# Nanobody mutations against a VapC family toxin

The starting design is a 121-residue nanobody (VHH) modelled against a VapC family toxin from a type II toxin-antitoxin system of Pseudomonadota. Nothing here was measured: all structures and effects on binding are computational predictions.

Target sequence: MIVLDTHALLWWVNGDSQLSQSALETIEHELLADDGEILISAISAWEIALLVEKERLTLSMAIDDWLDTVEEIEGVRIVAVDAATAVESTRLPESSTKTRQIG

Starting nanobody: QVQLQESGGGLVQPGGSLRLSCAASGRISSDSAASWFRQAPGKEREFVAVAGRFLSRPFYADSVQGRFTVSRDDAKNTVYLQMNSLKPEDTAVYYCAIASGFKRPSNADYWGQGTQVTVSA

Predicted complex (target, then binder):
Amino acid sequence: MIVLDTHALLWWVNGDSQLSQSALETIEHELLADDGEILISAISAWEIALLVEKERLTLSMAIDDWLDTVEEIEGVRIVAVDAATAVESTRLPESSTKTRQIG
Amino acid sequence: QVQLQESGGGLVQPGGSLRLSCAASGRISSDSAASWFRQAPGKEREFVAVAGRFLSRPFYADSVQGRFTVSRDDAKNTVYLQMNSLKPEDTAVYYCAIASGFKRPSNADYWGQGTQVTVSA
């Protein structure tokens, strides 16, 4: 299971080349496994909605439709942030554009 | 329901090229995962490539990265696999698969019958 930050999520779903090849491989290898999981903090969903509202981000569709699409991807879950999850994310090698692993 | 038929397989020398086609009997939704898998004798079926899975870029197994290119032509309901620099270890039956909606490629709803690719001197 891996956790995506806001930028990794955006670039992955939108097919954006700013997502590194290494990050793409990590995400896609996780989803090839029958039990693979991609976790996304509800904070990331809020951040994307805020950027769209402030016109700092343009999506190919309405934000609600974009988020519904993300939640339909098999193996992807949007999760509420809890204290254990927040603490673990601060202990990983830093980068707002890198994937993180929980556990 | 969709029926898939692969074609373009055959015998080729090492270093050669083949282009596989997968014709679908109905429309392939643009958000479906269109994938290629292969199975060599005595081995498990393995992932090769996926195209059109949501807005993602195409993705390839490490063993074929840089040599194979997957594509799709939704107007023709056809998925392609261009195979270059073929090696004997690429010898397998190649299967086309369509995963409806946002399912994983390995959970594909529709599978073709397969086309044999043999890479031999």
């Amino acid at each position: 299971m891996i956790v995506l930050d806001t930028h990794a999520l955006l670039w992955w779903v939108n097919g954006d080349s700013q997502l590194s090849q290494s990050a793409l491989e990590t995400i896609e290898h996780e989803l090839l496994a029958d039990d693979g999981e991609i976790l996304i903090s509800a904070i990331s969903a809020w951040e994307i909605a805020l950027l769209v509202e402030k016109e700092r981000l343009t999506l190919s569709m309405a934000i609600d439709d974009w988020l519904d699409t993300v939640e339909e991807i098999e193996g992807v879950r949007i999760v509420a942030v809890d204290a254990a999850t927040a603490v673990e994310s601060t202990r990983l090698p830093e980068s707002s554009t890198k994937t993180r692993q929980i556990g | 329901q969709v029926q898939l038929q692969e074609s373009g397989g055959g015998l080729v020398q090492p270093g050669g090229s083949l282009r596989l086609s997968c014709a679908a009997s109905g429309r392939i939704s643009s958000d479906s995962a269109a994938s290629w898998f292969r199975q060599a004798p005595g081995k498990e079926r393995e992932f090769v490539a996926v195209a059109g899975r949501f807005l993602s870029r195409p993705f390839y197994a490490d063993s074929v990265q840089g040599r194979f290119t997957v594509s799709r032509d939704d107007a023709k309901n056809t998925v392609y696999l261009q195979m270059n620099s073929l090696k004997p270890e690429d010898t397998a039956v190649y299967y086309c698969a369509i995963a409806s909606g946002f399912k994983r490629p390995s959970n594909a709803d529709y599978w073709g019958q397969g086309t044999q690719v043999t890479v031999s001197a």

Residues are numbered sequentially along each chain, not by an antibody scheme. In the binder's CDR2, F54 and L55 rest on target V13, R53 pairs with target E28, and R57 and F59 extend along the surface from target G15 to H29. In CDR3, F102 lies against target T69, E72 and I73, while R104, S106 and N107 hydrogen bond to the target loops carrying D34 and E74. Framework F47 covers target L32, and framework D62 sits near the like-charged target E25. Each variant is a mutation of the binder, made on the best design so far and compared with it.

Variant 1. R104K changes the CDR3 arginine that hydrogen bonds to the backbone of target L31, A33, D34 and G36 and also contacts target E74. The variant is a poorer predicted binder and is dropped. No reliable pose emerges, so its contacts cannot be read. Lysine keeps the charge, but probably cannot replace a guanidinium group that donates hydrogen bonds in several directions at once.

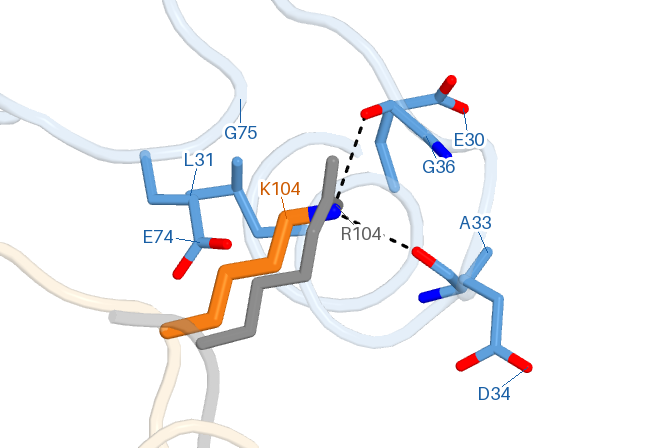
R104K near target L31, A33, D34, G36 and E74, with the old side chain in gray, the new one in orange and target residues in blue. Throughout, dashed lines are the polar contacts of just the one model drawn; the description keeps to bonds found in a majority of the models.

Variant 2. L55F puts an aromatic ring in place of the CDR2 leucine that touches target V13 and N14 and makes a backbone hydrogen bond with target G15. Predicted affinity is essentially unchanged, and the leucine stays. The ring lies against target N14 and S60, so the mutation seems to trade one set of contacts for another of similar value.

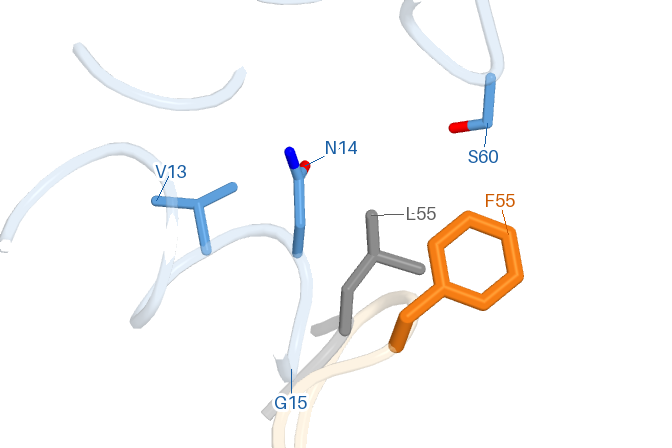
L55F with target V13, N14, G15 and S60.

Variant 3. R53S removes the CDR2 salt bridge to target E28. The variant performs about the same in silico and is not kept. Serine makes no lasting contact, and the pose shifts. Binder F54 moves from target T69 to L31, binder L55 from target N14 to E28, and binder R57 leaves the target L19 backbone to pair with E25. These new contacts may compensate for the lost bridge.

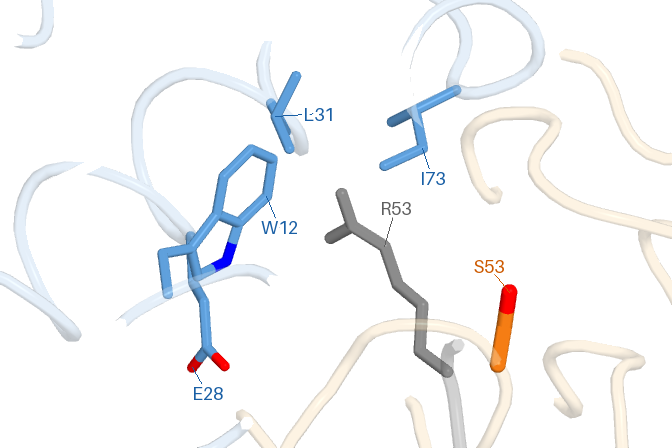
R53S with target W12, E28, L31 and I73.

Variant 4. F59R replaces the CDR2 ring that lies along helical target residues E25, E28 and H29. Predicted affinity decreases, and F59 is retained. The variant cannot be placed on the target with confidence. Although the nearby glutamates might seem to invite a positive charge, a flat ring probably suits this face of the helix better than a flexible arginine.

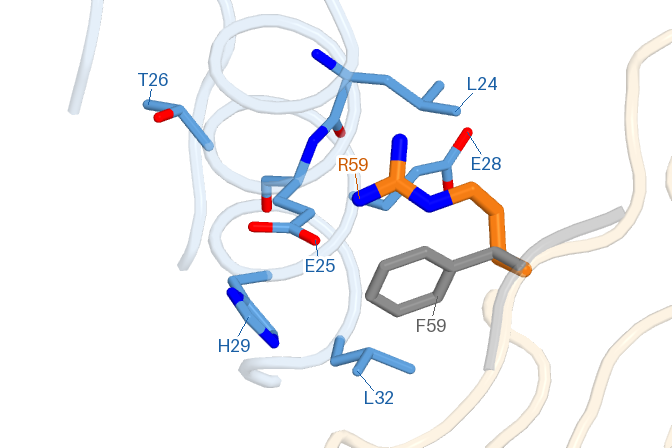
F59R laid onto the earlier design's pose, with target E25, E28, H29 and L32.

Variant 5. S106N lengthens the CDR3 serine that hydrogen bonds to target D34. The mutation is computed to be neutral and is set aside. Asparagine bonds to the backbone of target L32 instead, and binder R104 loses its bond to the target D34 backbone. A compact polar residue can apparently find a partner here either way.

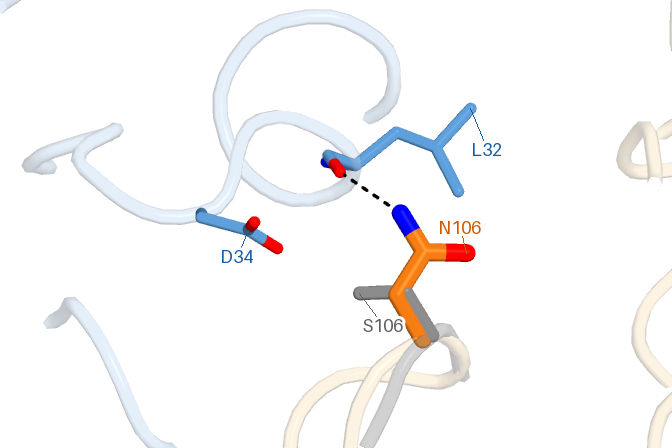
S106N with target L32 and D34.

Variant 6. R104N puts a short, neutral amide in place of the arginine that bonds to the target backbone between L31 and G36. It underperforms in silico and is discarded. As with lysine, the pose is too uncertain to interpret. Asparagine can donate hydrogen bonds, but likely lacks the reach to serve the whole loop.

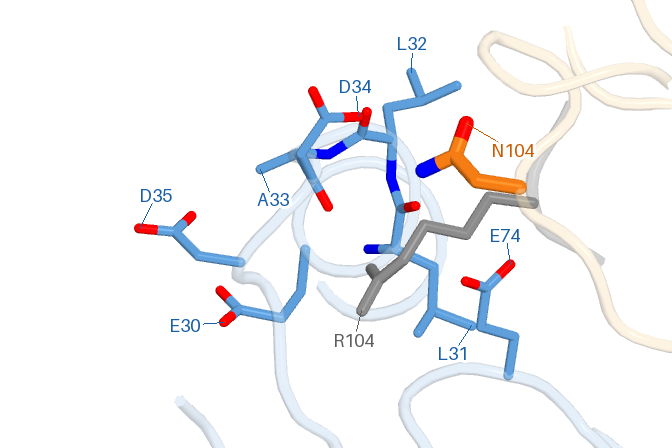
R104N laid onto the earlier design's pose, with target L31, A33, D34 and E74.

Variant 7. F59Y adds a hydroxyl to the ring resting on target E25, E28 and H29. Predicted binding holds level, so the starting design remains the best design so far. Tyrosine covers the same residues. Set beside F59R, this suggests that the ring matters and the hydroxyl adds little.

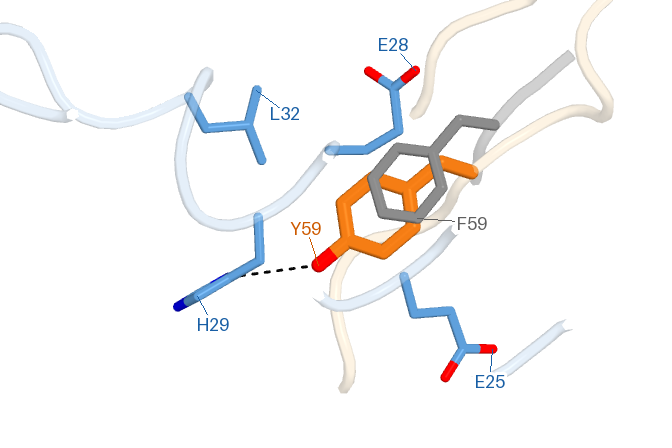
F59Y with target E25, E28, H29 and L32.

Variant 8. G52R places a long, positive side chain at a CDR2 position with no stable target contact. Predicted affinity increases sharply, and this becomes the best design so far. R52 forms a salt bridge with target E28. Nearby, binder F54 gains target W66, while binder L55 leaves target N14, reaches I73 and makes a backbone hydrogen bond with V13. Binder R104 loses its bond to the target D34 backbone. The gain probably reflects both the charge pair and the reseating of CDR2.

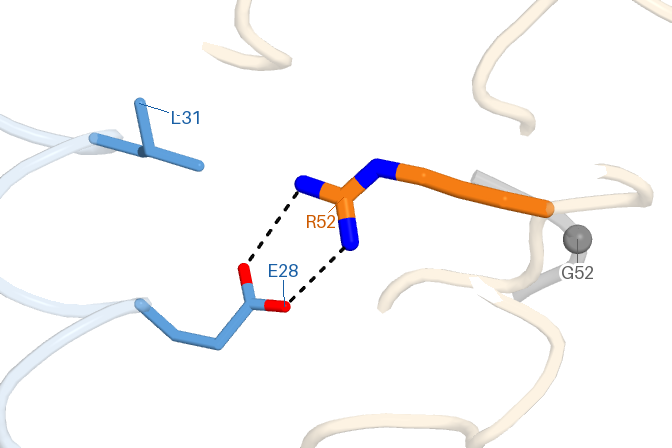
G52R with target E28 and L31.

Variant 9. R57Y alters the CDR2 arginine that now hydrogen bonds to target Q21 and the backbone of D16 and L19, and leans on target L24. The mutation is computed to be unfavorable and is not carried forward. Tyrosine touches target G15 and L24 and bonds to the D16 and S17 backbone, but misses L19 and Q21. Binder L55 also loses its backbone bond with target V13. Arginine's reach and multiple donors seem better matched to this loop.

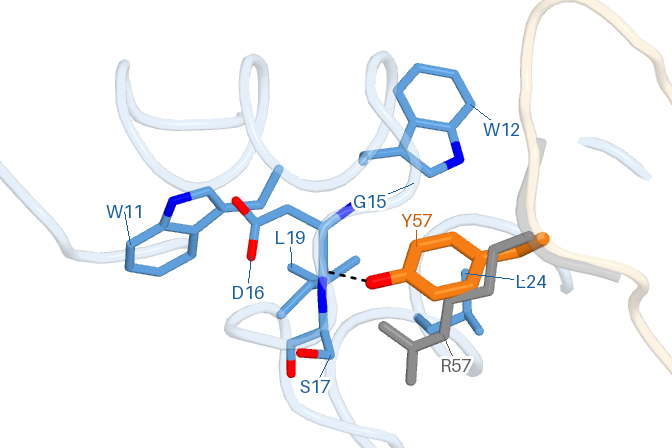
R57Y with target G15, D16, S17, L19 and L24.

Variant 10. R104N is tested again with R52 present. Here R104 bonds to the backbone of target L31, A33 and G36 and forms a salt bridge with target E74. The variant is a much poorer predicted binder, and arginine stays. This time there is a pose to read: asparagine keeps hydrogen bonds to target L31 and E74, but loses A33, G36 and the salt bridge. This supports the idea that the position needs arginine's length and charged, branched tip together.

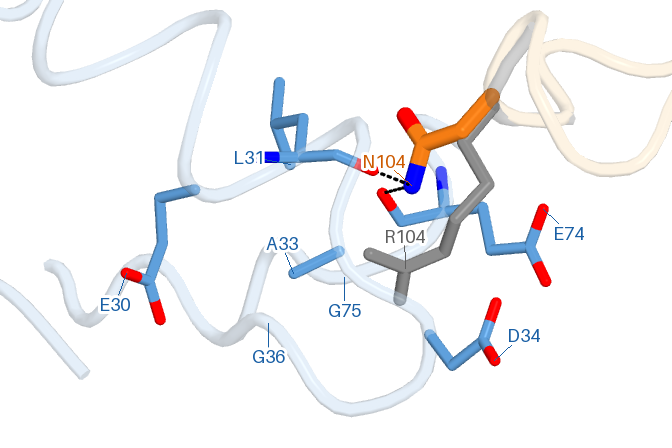
R104N with target L31, A33, G36 and E74.

Variant 11. S106M swaps the serine, now hydrogen bonded to the backbone of target L32, for a longer nonpolar residue. Predicted affinity decreases, so the mutation is dropped. Methionine only grazes target L32, and the backbone bond between binder L55 and target V13 is lost. Giving up a hydrogen bond for so little packing is the likely cost.

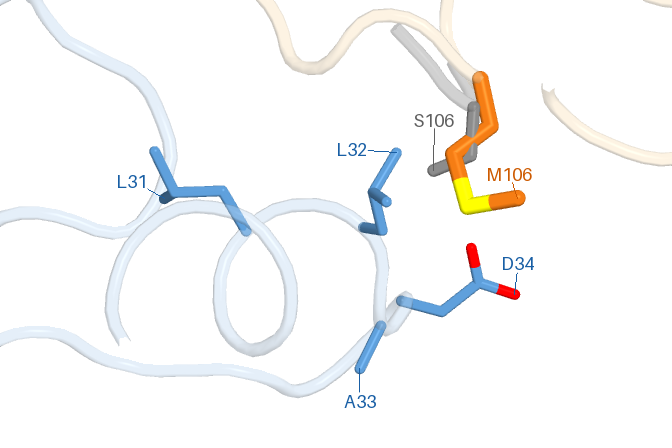
S106M with target L31, L32, A33 and D34.

Variant 12. S106K brings a positive charge to the same serine, the partner of the target L32 backbone. This variant underperforms in silico and is also left behind. Lysine does form a salt bridge with target D34, but the L32 bond goes, and CDR2 loses contacts with target V13, L24 and W66. A new charge pair may not be worth much if the rest of the interface loosens to accommodate it.

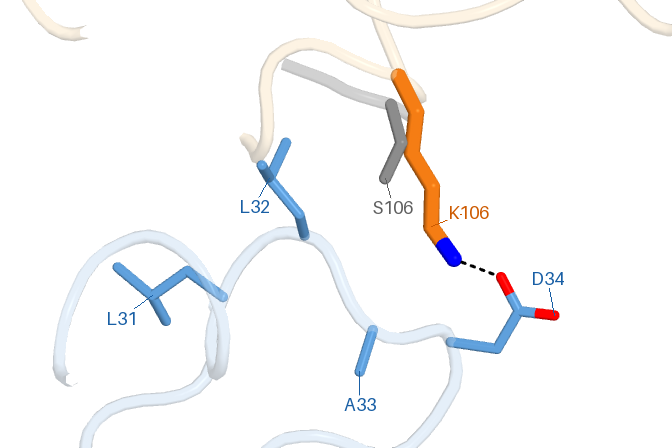
S106K with target L32, A33 and D34.

Variant 13. L55F returns with R52 present, where the leucine sits against target W12, V13 and I73 and makes a backbone bond with V13. The variant is a better predicted binder, making G52R+L55F the best design so far. Phenylalanine covers the same hydrophobic patch. Binder S56 gains hydrogen bonds to target W12 and V13, while binder F54 leaves target V13 and W66. In variant 2 this mutation was neutral and the ring lay against target N14 and S60, so G52R appears to have positioned it where its larger surface is useful.

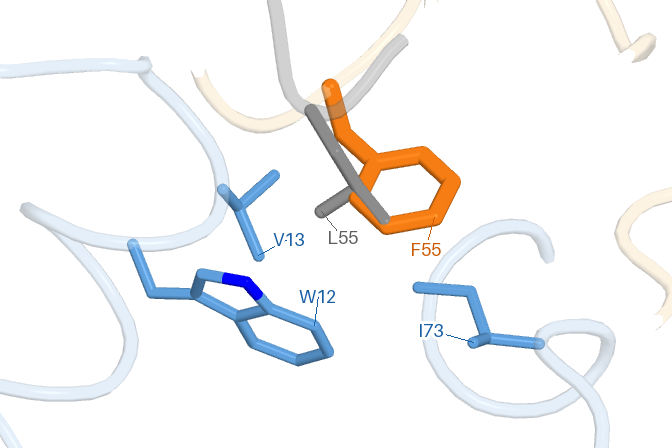
L55F with target W12, V13 and I73.

Variant 14. S56L replaces a small CDR2 residue that hydrogen bonds to target W12 and E28 and pairs its backbone with that of target W12 and V13. The mutation is computed to be strongly unfavorable and is rejected. Leucine touches target W12 and V13 but makes none of those bonds. Binder F55 moves off target W12 and I73 toward N14, G15 and M61. The larger side chain probably keeps the loop from sitting close to the target.

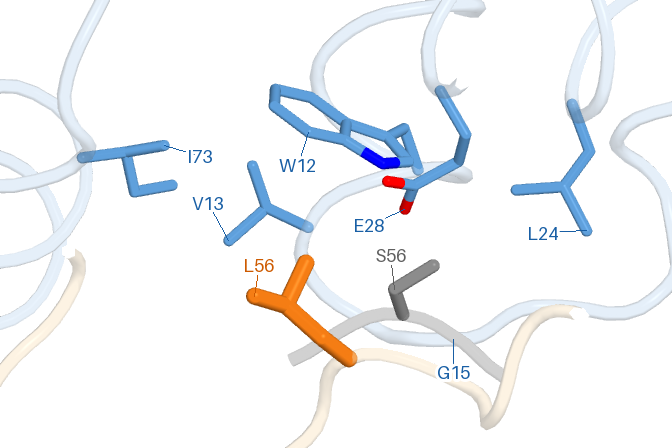
S56L with target W12, V13, E28 and I73.

Variant 15. R57L exchanges the arginine that bonds to the backbone of target D16 and L19 and rests on target L24 for a nonpolar residue. The result is a poorer predicted binder, and R57 is kept. Leucine touches only target G15. Together with R57Y, this suggests that the loop's exposed backbone favors a long hydrogen bond donor over added hydrophobic surface.

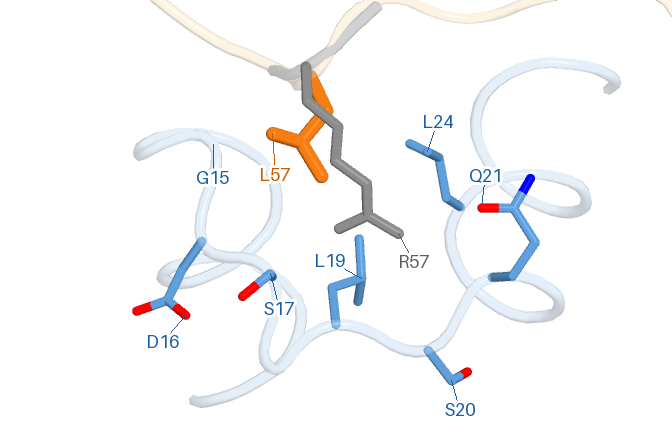
R57L with target G15, D16, L19 and L24.

Variant 16. F55G removes the side chain that covers target W12, V13 and I73. Predicted affinity decreases steeply, so phenylalanine remains. Glycine makes only a backbone bond with target V13. Binder S56 loses hydrogen bonds to target W12 and V13, and binder F59 loses target L24. The ring likely both buries the hydrophobic patch and steadies its neighbors.

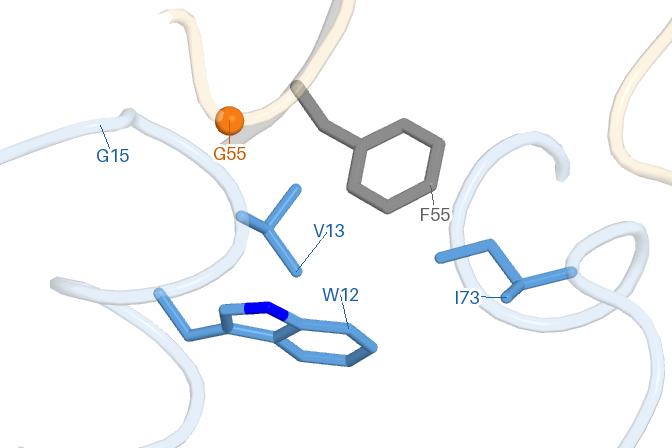
F55G with target W12, V13, G15 and I73.

Variant 17. S56N offers a larger polar group in place of the serine bonded to target W12, V13 and E28. It underperforms in silico and is not adopted. Asparagine just brushes target N14, and the serine's hydrogen bonds are gone. Since both a polar and a nonpolar replacement lose them, small size appears to matter here.

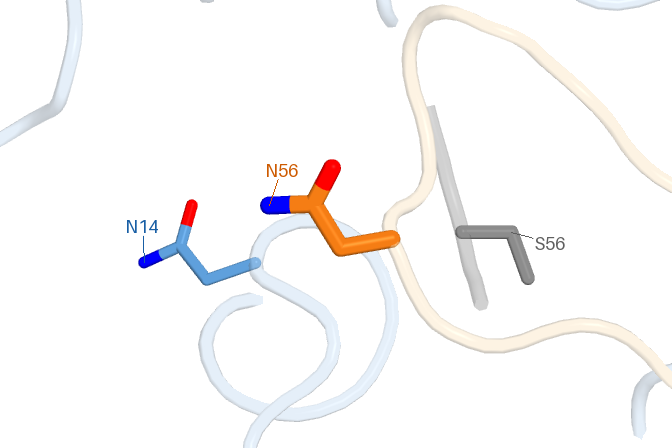
S56N near target N14, with the old binder laid onto the new pose.

Variant 18. F102K puts a positive charge at the CDR3 position whose ring lies on target T69 and E72 and whose backbone bonds with target E74. The variant is a far poorer predicted binder and is discarded. Lysine keeps the backbone bond and touches target E72, but forms no salt bridge and loses T69. Binder D31 ends up near the like-charged target E72, and binder S56 and S106 each lose a hydrogen bond. As at position 59, a ring seems more useful than a charge despite the acidic surroundings.

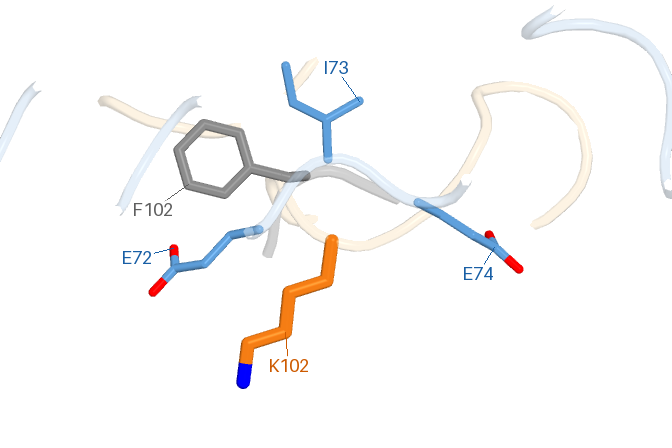
F102K near target E72, I73 and E74, with the old binder laid onto the new pose.

Variant 19. N107R changes the CDR3 asparagine that hydrogen bonds to target E74. The variant outperforms the best design so far in silico and is kept. Arginine forms a salt bridge with target E74 and reaches the backbone of target D34. Binder R104 and S106 also gain contacts with D34. The longer, charged side chain probably helps by linking these two acidic target loops.

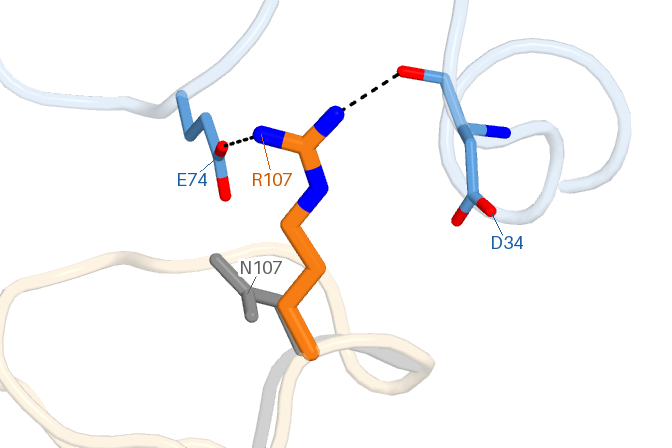
N107R with target D34 and E74.

The best design overall is G52R+L55F+N107R. It is a far better predicted binder than the starting design, and its interface is modelled with confidence.

Final nanobody: QVQLQESGGGLVQPGGSLRLSCAASGRISSDSAASWFRQAPGKEREFVAVARRFFSRPFYADSVQGRFTVSRDDAKNTVYLQMNSLKPEDTAVYYCAIASGFKRPSRADYWGQGTQVTVSA

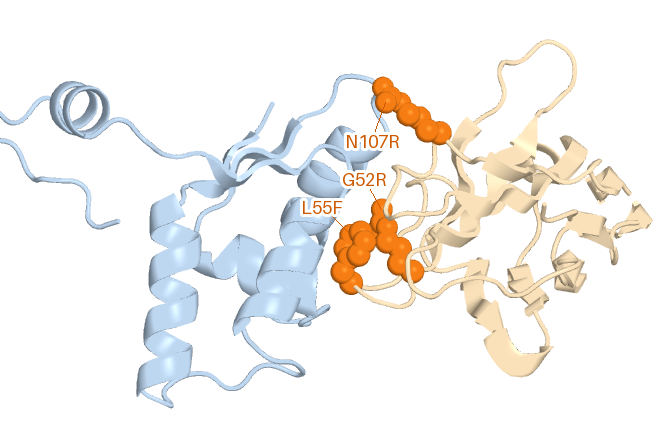
The final complex, with the target in pale blue, the binder in pale orange and the side chains that differ from the start as orange spheres.

Against this target, the predictions favor arginines that can reach an acidic side chain or exposed loop backbone. Binder R52 pairs with target E28, R57 bonds to the loop at target D16 and L19, and R104 and R107 engage target E74 and the loop around D34. Aromatic rings are favored at binder position 59, along the target helix from L24 to H29, and at 102, over target T69 and E72. With R52 in place, a ring is also favored at 55, on the target's W12, V13 and I73 patch. Binder positions 56 and 106 call for compact polar residues: serine at 56, and serine or possibly asparagine at 106.

The predictions disfavor replacing R57 or R104, even with lysine at 104, as well as enlarging S56, putting long side chains at 106 or stripping the side chain from 55. Although the site is acidic, positive charge is not computed to help everywhere, and it should not come at the expense of the rings at binder positions 59 and 102.